The target is a sterol carrier protein domain-containing protein from Lacticaseibacillus paracasei.

Target sequence: MCATIKPYMMARIVNLKNFFYKYPAPQDAKADLVFRLHDDNIADNDGYWHLCVSDDGIELEKVEQSSESVEISIQQLSKIFMVAQTATGLARRGQIIATAEEAAELDSVRVKQSPSLVDYF

Starting minibinder sequence: PSIEEKLYEVLKRAEEDPSISPEDTFNEIVKIVNEYKEELENMPELTVPLGKFPVRIIAGGNVIYFFRYEQ

This is the structural model for those sequences.
Amino acid sequence: MCATIKPYMMARIVNLKNFFYKYPAPQDAKADLVFRLHDDNIADNDGYWHLCVSDDGIELEKVEQSSESVEISIQQLSKIFMVAQTATGLARRGQIIATAEEAAELDSVRVKQSPSLVDYF
Amino acid sequence: PSIEEKLYEVLKRAEEDPSISPEDTFNEIVKIVNEYKEELENMPELTVPLGKFPVRIIAGGNVIYFFRYEQ
């Protein structure tokens, strides 16, 4: 008997700047960091991004190379901001490369999720 | 072909061929959505009827959620 093995929800950011422009971060979110984003399928996303989050909102700009950056794939970034995964958890498992402080900054930006793990924007 | 036809063929192939990974399927969906992104601004949600549990794709704006339920 062959059956479908993987019940599955996948989430994926396509337009990075517009996603974050519209993202309803918590009022107390604070972040100022650079991440190296890997995206093998959408070249415009691939590169270094400077994320600034304050009570004035979210600013995101593509920047030149930085020697200090979070290392993250678009898949992992999408898990953080579209699904109930934490940057701290991903960093602990080695799925992104971030200091504890950097992961906490990313987590401060995450919208508060309902108890259901099947959420979408 | 329409976006719905393209999505149906990708999803049908993935259901029929267990060697195709969910990630490969999703990457093909991402490429199709990116190709049709201007059209999708006016139709933010697609449901592709496939098998007992239809696949929901929310692709409006600038994200994709892909829901594939177990069977």
């Amino acid at each position: 008997m062959c059956a479908t093995i993987k019940p599955y929800m996948m989430a994926r950011i396509v337009n990075l700047k517009n996603f974050f422009y519209k993202y309803p971060a918590p009022q107390d979110a604070k972040a100022d960091l650079v991440f190296r984003l890997h995206d093998d399928n959408i070249a415009d996303n691939d590169g270094y991004w400077h994320l600034c989050v304050s009570d004035d909102g979210i600013e995101l700009e593509k920047v030149e190379q930085s020697s200090e950056s979070v290392e993250i794939s678009i898949q992992q970034l999408s898990k953080i901001f579209m699904v109930a995964q934490t940057a701290t958890g991903l960093a602990r498992r080695g799925q992104i490369i971030a200091t504890a402080e950097e992961a906490a900054e990313l987590d401060s930006v995450r919208v508060k999720q309902s108890p259901s793990l099947v959420d979408y924007f | 072909p329409s976006i719905e036809e393209k999505l149906y063929e990708v999803l049908k192939r993935a259901e029929e061929d267990p060697s195709i990974s969910p990630e490969d399927t999703f990457n093909e969906i991402v490429k199709i959505v990116n190709e049709y992104k201007e059209e999708l601004e006016n139709m933010p949600e697609l449901t592709v009827p496939l098998g007992k549990f239809p696949v929901r794709i929310i692709a409006g704006g600038n994200v994709i959620y892909f829901f594939r339920y177990e069977q």

All structures and binding changes here are predictions from a computational model, not observations.

What happens when the binder takes Glu23Met and Asn27Leu in helix 2, with Ile58Phe and Asn62Thr in the loop before strand 3? Predicted binding hardly changes, so the starting design stays. Phe58 finds a new contact with the target's Phe121. Thr62 keeps asparagine's hydrogen bonds to the target's Val14, Asn15 and Asn18 and reaches its Phe19. However, Leu27 loosens the contact with target Asn41, and Met23 only grazes target Met10. Small gains and losses may cancel.

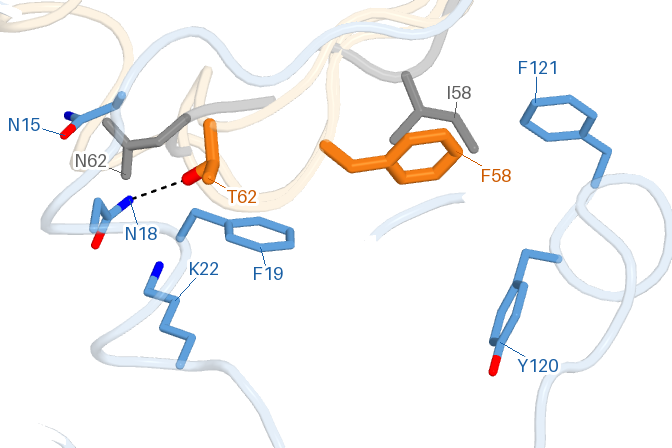
Asn62Thr and Ile58Phe near the target's Asn18, Phe19 and Phe121, with old side chains gray, new ones orange and target residues blue. Dashes in these pictures mark polar contacts in a single prediction; the description keeps to bonds found in a majority of the models.

What does Asn62Ile do alone? It is predicted to improve binding and becomes the best design so far. The binder settles differently, and position 62 trades its hydrogen bonds for side-chain contacts with the target's Arg12, Ile13, Phe19 and Met82. The binder's Gly61 takes over backbone pairing with target Val14, while Val63 gives up target Phe19 and Met82. Isoleucine probably suits this largely hydrophobic patch because it buries nonpolar surface while a neighbor supplies the hydrogen bonding.

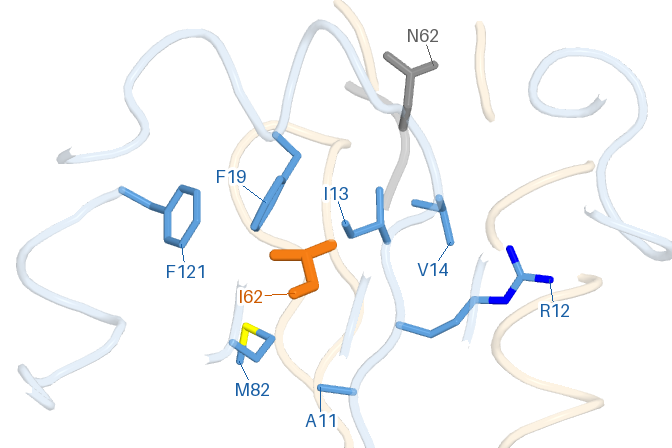
Asn62Ile near the target's Ile13, Phe19 and Met82, with the old binder laid onto the new pose.

How does Gly61Phe, next door in the loop, compare? It scores below the best design so far and is dropped. Gly61 pairs its backbone with the target's Val14 and Asn15. Phe61 instead lies against target Phe19, Met82, Val118 and Phe121, leaving the pairing to Gly60, and Ile62 loses its side-chain contacts with target Arg12 and Ile13. The loop may need glycine's small size or flexibility more than it needs added hydrophobic contact.

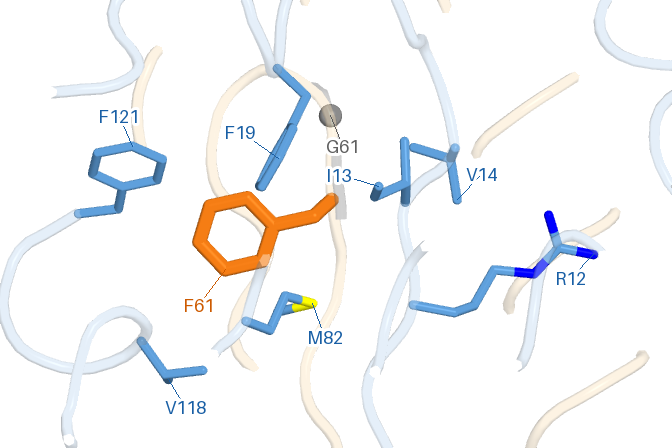
Gly61Phe with the target's Phe19, Met82, Val118 and Phe121.

What comes of Tyr8Lys in helix 1, Asn34Asp in helix 2, and the loop substitutions Ile58Asn and Tyr69Glu? Together they are expected to help, and all four are carried forward. The contacts offer little explanation. The binder's position 8 stays clear of the target, Asp34 rests on target Ile42 as asparagine did, and positions 58 and 69 make faint contact at most. The binder's Lys31 gains target Asn41, while Ala59 loses a hydrogen bond to target Asn18. No single substitution can take the credit.

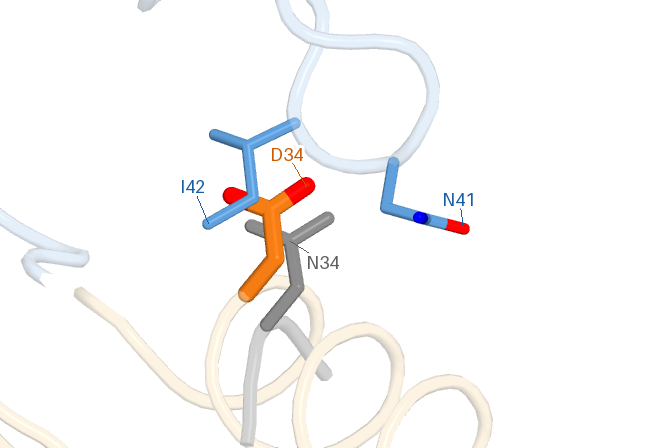
Asn34Asp beside the target's Asn41 and Ile42.

Next, what about Asp34Ser in helix 2 with Ala59Tyr in the loop? The pair is predicted to impair binding and is set aside. Ser34 still touches the target's Ile42. Where alanine only brushed target Asn18 and Lys22, Tyr59 makes a backbone hydrogen bond to Asn18, but the binder's Lys31 loses target Asn41. The new bond does not come with a better prediction, and either substitution could be responsible.

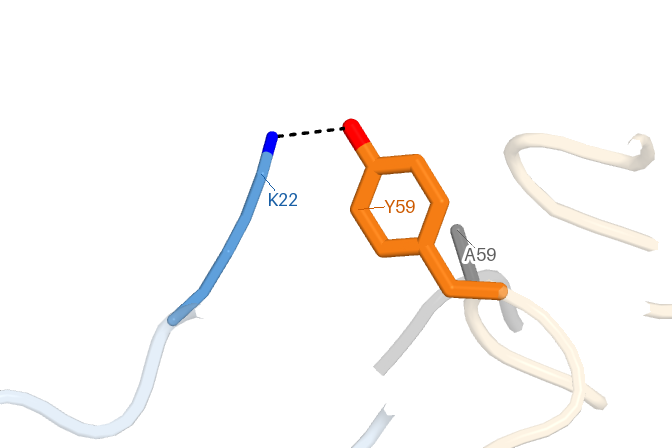
Ala59Tyr near the target's Lys22.

How does the binder fare with Glu23Asp in helix 2, Arg56Glu in strand 2, and Phe67Trp and Arg68Met in strand 3? It scores far below the best design so far, which stays. The model cannot place this variant reliably, so only the old contacts offer clues. Phe67 pairs its backbone with the target's Tyr8 and lies across target Tyr8, Met9 and Met10, whereas the other three positions contribute little or no contact. That makes the loss of phenylalanine a plausible, unproven cause.

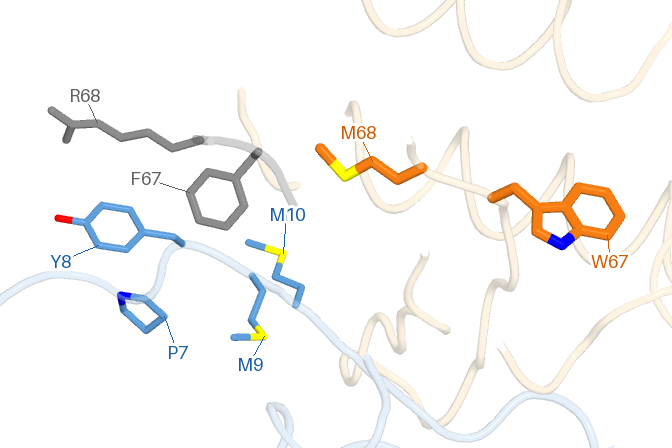
Phe67Trp and Arg68Met near the target's Tyr8, Met9 and Met10, with the variant laid onto the earlier design's pose.

What follows from Lys37Glu in helix 2, Gly61Ala in the loop, and Ile64Leu and Phe67His in strand 3? The set is expected to hurt badly and is not kept. Lys37 forms a salt bridge with the target's Asp44; Glu37 hydrogen-bonds to target Asn15 but puts a negative charge near that aspartate. The binder also slips. Ala61 exchanges backbone pairing for contact with target Phe19 and Met82, and Leu64 pairs with target Met10 instead of nestling against Met9, Ala11 and Phe121. His67 moves to target Ile5 and Pro7. Both charge repulsion and the displaced strand may contribute.

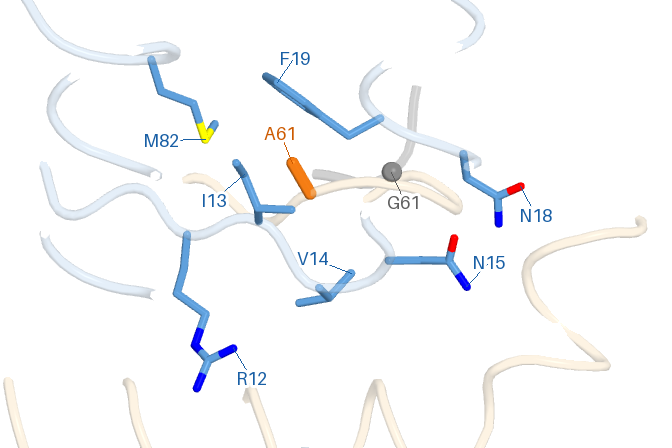
Gly61Ala with the target's Val14, Asn15, Phe19 and Met82.

And if helix 2 takes Pro22Ala and Phe26Trp, while the strands take Arg56Leu and Phe67Met? Binding is predicted to be severely impaired, and the variant is discarded without a trustworthy structure. Pro22 and Arg56 have little or no contact to lose. Phe26, however, covers the target's Met10, Ala11 and Arg12, and Phe67 covers its Tyr8, Met9 and Met10. Changing both rings may spoil the fit along this stretch, although their effects cannot be separated.

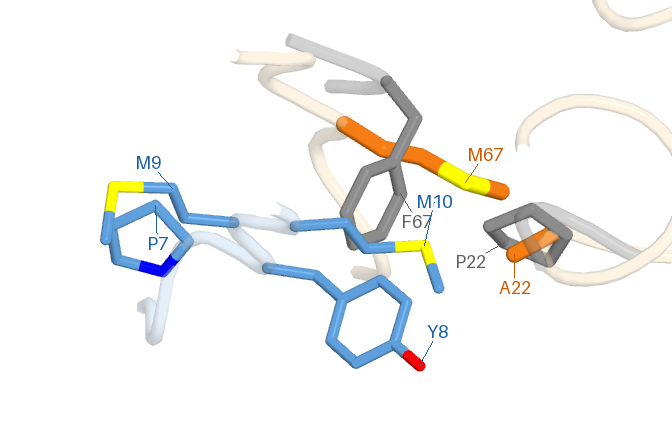
Phe67Met and Pro22Ala near the target's Pro7, Tyr8, Met9 and Met10.

What is the effect of Lys31Leu in helix 2 and Arg56Trp in strand 2, combined with Gly61His and Ile62Trp in the loop? This design scores far below the best so far and goes no further. Leu31 still meets the target's Asn41, and position 56 remains out of contact. His61 keeps its backbone pairing and adds target Asn18 and Lys22. Trp62 retains target Phe19 and Met82 but loses isoleucine's contacts with Ile13 and Tyr120. Two bulky neighbors may fit this site poorly.

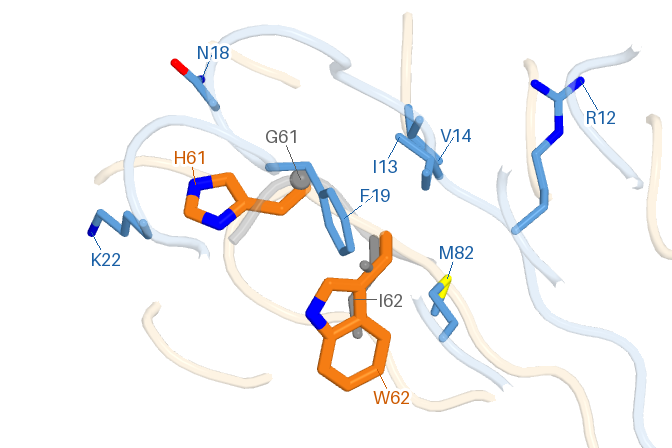
Ile62Trp and Gly61His near the target's Ile13, Asn18, Phe19, Lys22 and Met82.

How do Gly61Ile and Ile62Tyr behave at those same loop positions? They are expected to hurt, so glycine and isoleucine remain. Ile61 preserves the backbone bonds and touches the target's Asn18, Phe19 and Lys22. Tyr62 keeps target Met82 and gains Phe121 but leaves Ile13, Phe19 and Tyr120, while the binder's Ile64 loses target Ala11. Again, enlarging this part of the loop seems to disturb existing contacts.

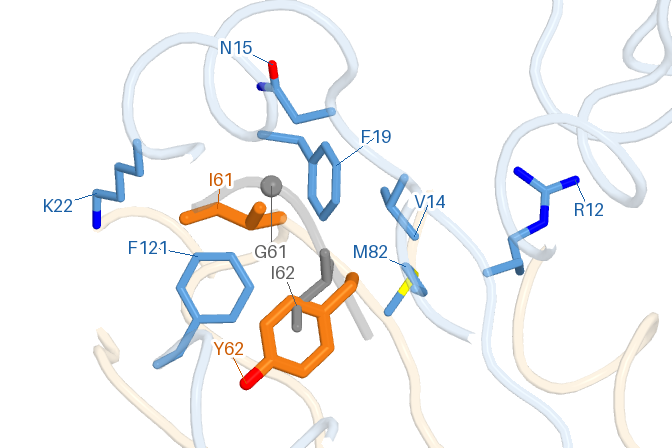
Gly61Ile and Ile62Tyr near the target's Phe19, Lys22, Met82 and Phe121.

What do Phe66Leu and Arg68Thr do in strand 3? The variant scores about level with the best design so far and is not adopted. Leu66 meets the target's Met9 and Phe121 just as phenylalanine does, suggesting that a nonpolar side chain can serve here without a ring. Thr68 replaces a faint contact with target Tyr8 with a closer one to Ile5.

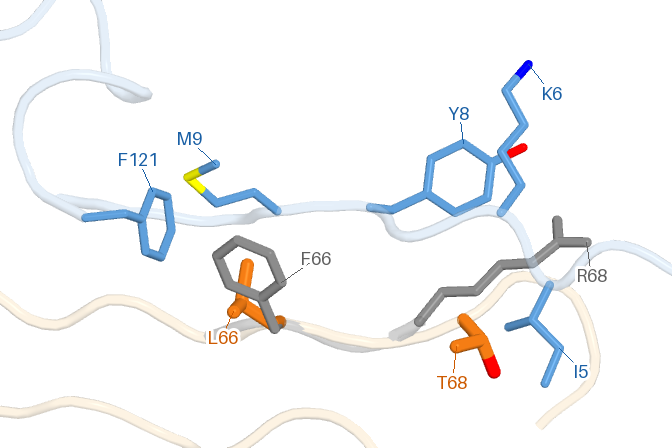
Phe66Leu and Arg68Thr near the target's Ile5, Tyr8, Met9 and Phe121.

Where do Glu23Asp and Val33Thr in helix 2, Ala59Gln in the loop and Ile64Val in strand 3 lead? They leave predicted binding essentially unchanged and are not retained. Positions 23, 33 and 59 only skim the target before and after. Val64 keeps the target's Met9 and Ala11 but no longer reaches Phe121, and the binder's Asp34 comes near the like charge of target Asp44. Valine may be tolerated because, like isoleucine, it is nonpolar and branches close to the backbone, a shape that favors strands.

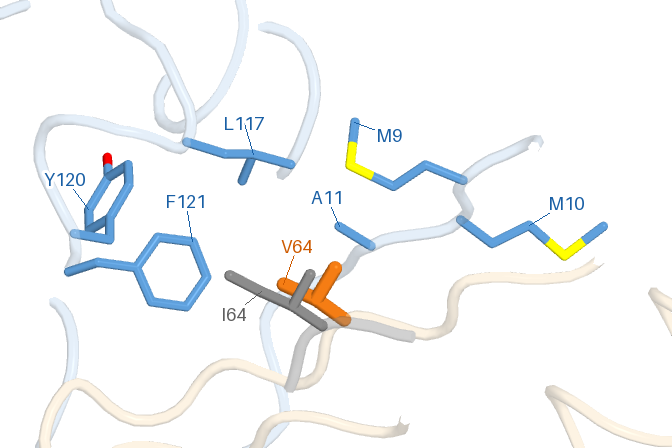
Ile64Val with the target's Met9, Ala11 and Phe121.

What happens with Pro54His in strand 2 and Tyr65Lys in strand 3? The pair is predicted to improve binding and becomes the best design so far. Position 54 makes no lasting target contact in either form. Tyr65 pairs its backbone with the target's Met10, whereas Lys65 lies along target Tyr8 and hydrogen-bonds to the backbone of Phe121. Lysine's long chain and terminal amine suit that double role. The strand pairing also slides, with Ile62 replacing Gly61 opposite target Val14 and Asn15. Lys65 is the more visible contributor, but replacing proline could also alter the binder's own sheet.

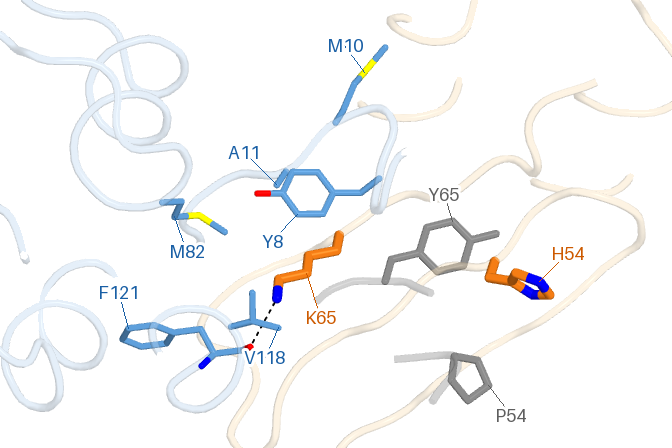
Tyr65Lys and Pro54His with the target's Tyr8, Met10 and Phe121.

How does strand 3 respond to Ile64Tyr, Lys65Gly, Phe66Tyr and Phe67Glu together? The result scores below the best design so far and is dropped. The strand slides, so Tyr64 pairs with the target's Met10 instead of Arg12, and Tyr66 with its Tyr8 instead of Met9 and Met10. Gly65 lacks lysine's bond to target Phe121, and Glu67 sits by target Ile5 instead of Pro7 and Tyr8. New hydrogen bonds elsewhere apparently fail to compensate, and the binder's Ile62 loses its pairing with target Val14.

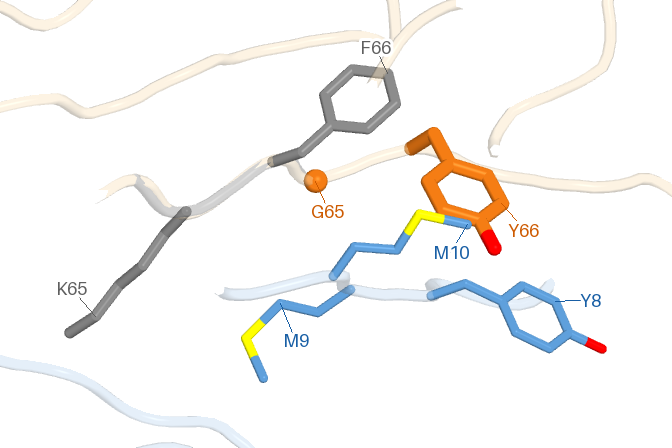
Phe66Tyr and Lys65Gly near the target's Tyr8, Met9 and Met10, with the old binder laid onto the new pose.

What about Lys37Arg in helix 2 with Ile62Val in the loop? They are expected neither to help nor to hurt, and the best design so far stands. Arg37 preserves the salt bridge to the target's Asp44. Val62 keeps the backbone pairing and the contacts with target Asn18 and Phe19, though it no longer reaches Lys22 or Phe121. Conserving positive charge at one position and a branched hydrophobic group at the other appears sufficient.

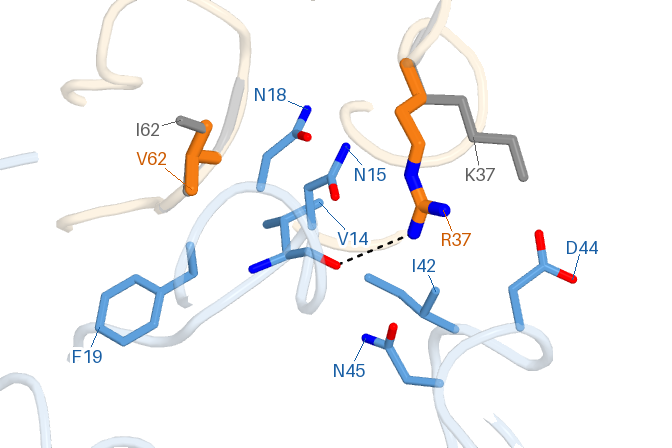
Ile62Val and Lys37Arg near the target's Asn18, Phe19 and Asp44.

How do Ile64Gln in strand 3 and Glu70Gln in the terminal loop fare? They are predicted to impair binding sharply and are left behind. Position 70 hardly meets the target either way. Ile64 pairs with the target's Arg12 and leans on Val14, but Gln64 pairs with target Met10 as the binder moves. The binder's Ile62 also loses its bond to target Val14, and Asn27 loses target Asn41. Position 64 is the likelier cause, since isoleucine's branched, nonpolar shape may keep the strand aligned.

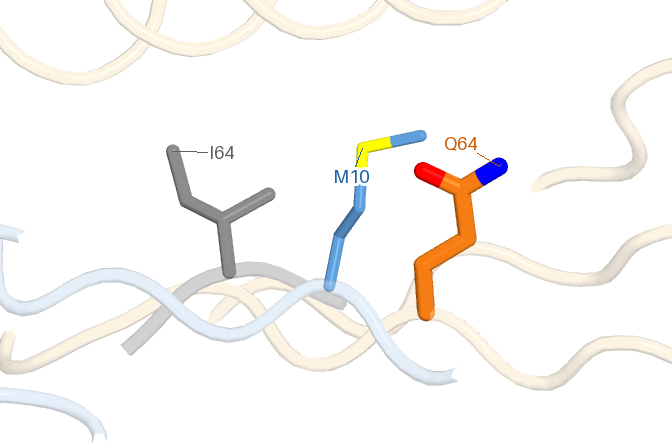
Ile64Gln beside the target's Met10, with the old binder laid onto the new pose.

What results from Val30Lys in helix 2, Asn58Leu in the loop, and Ile64Leu and Phe67Leu in strand 3? The combination is expected to hurt greatly and is not kept. No dependable arrangement emerges for the complex. Val30 sits against the target's Arg12 and Ile42, where lysine would bring a positive charge near arginine. The leucines disturb Ile64's fit against target Val14 and Phe67's against target Pro7 and Tyr8, at least potentially, while Asn58 has little contact to lose. Several causes remain possible.

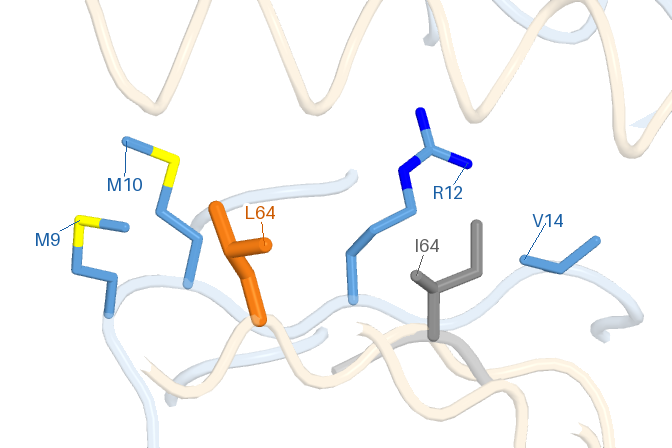
Ile64Leu near the target's Arg12 and Val14, with the variant laid onto the earlier design's pose.

What does Pro22Val in helix 2 do alone? It scores about the same as the best design so far, so proline stays. Position 22 trades the target's Met9 for its Tyr8. The binder's Arg68 gains backbone pairing with target Tyr8, while Glu23 loses target Met10. This spot seems to accept either small nonpolar residue.

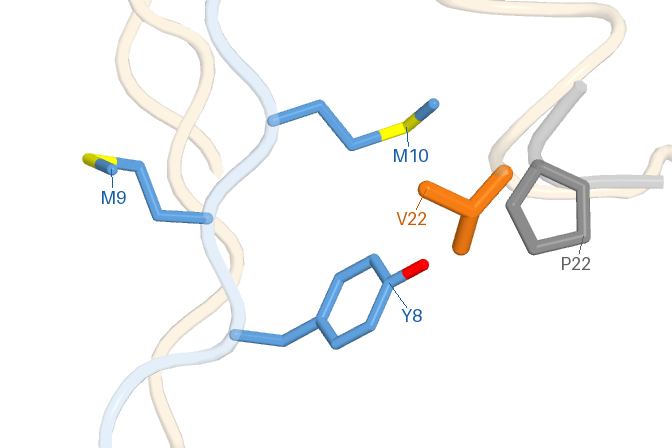
Pro22Val near the target's Tyr8, Met9 and Met10.

The best design overall comes from the round that introduces Pro54His and Tyr65Lys, and it also carries Asn62Ile, Tyr8Lys, Asn34Asp, Ile58Asn and Tyr69Glu. It scores far above the start, and its interface is predicted with confidence.

Final sequence: PSIEEKLKEVLKRAEEDPSISPEDTFNEIVKIVDEYKEELENMPELTVPLGKFHVRINAGGIVIKFFREEQ

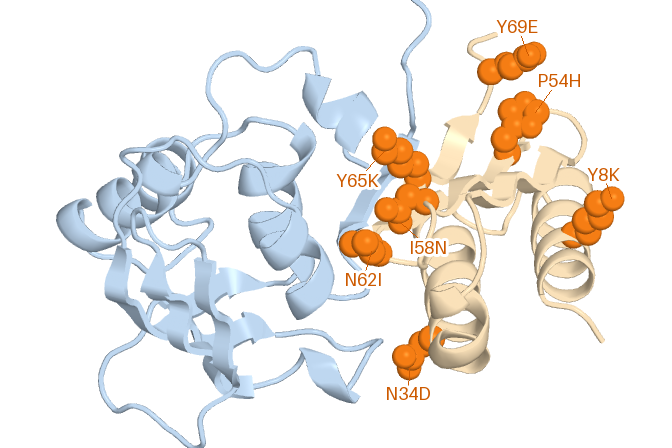
The whole final complex, with the target pale blue, the binder pale orange and side chains that differ from the start as orange spheres.

For this target, the predictions favor a binder that extends its sheet, with binder positions 62, 64 and 66 pairing along the target's backbone from Asn15 to Met9. Position 62 does well with isoleucine, with valine tolerated, and joins Val63 in covering the hydrophobic patch around target Phe19, Met82 and Phe121. Position 64 favors the same branched shapes, and position 66 accepts phenylalanine or, in the earlier alignment, leucine. Lys65, selected together with His54, links target Tyr8 and Phe121. On helix 2, the favored designs keep Phe26 and Val30 against target Met10 to Arg12 and Ile42, and lysine or arginine at 37 opposite target Asp44.

The predictions argue against replacing Gly61 or Phe67, placing large aromatics at 62, putting leucine, tyrosine or glutamine at 64, and making 37 acidic. Of these, only Gly61Phe is tested alone, so the rest are cautions drawn from combined substitutions.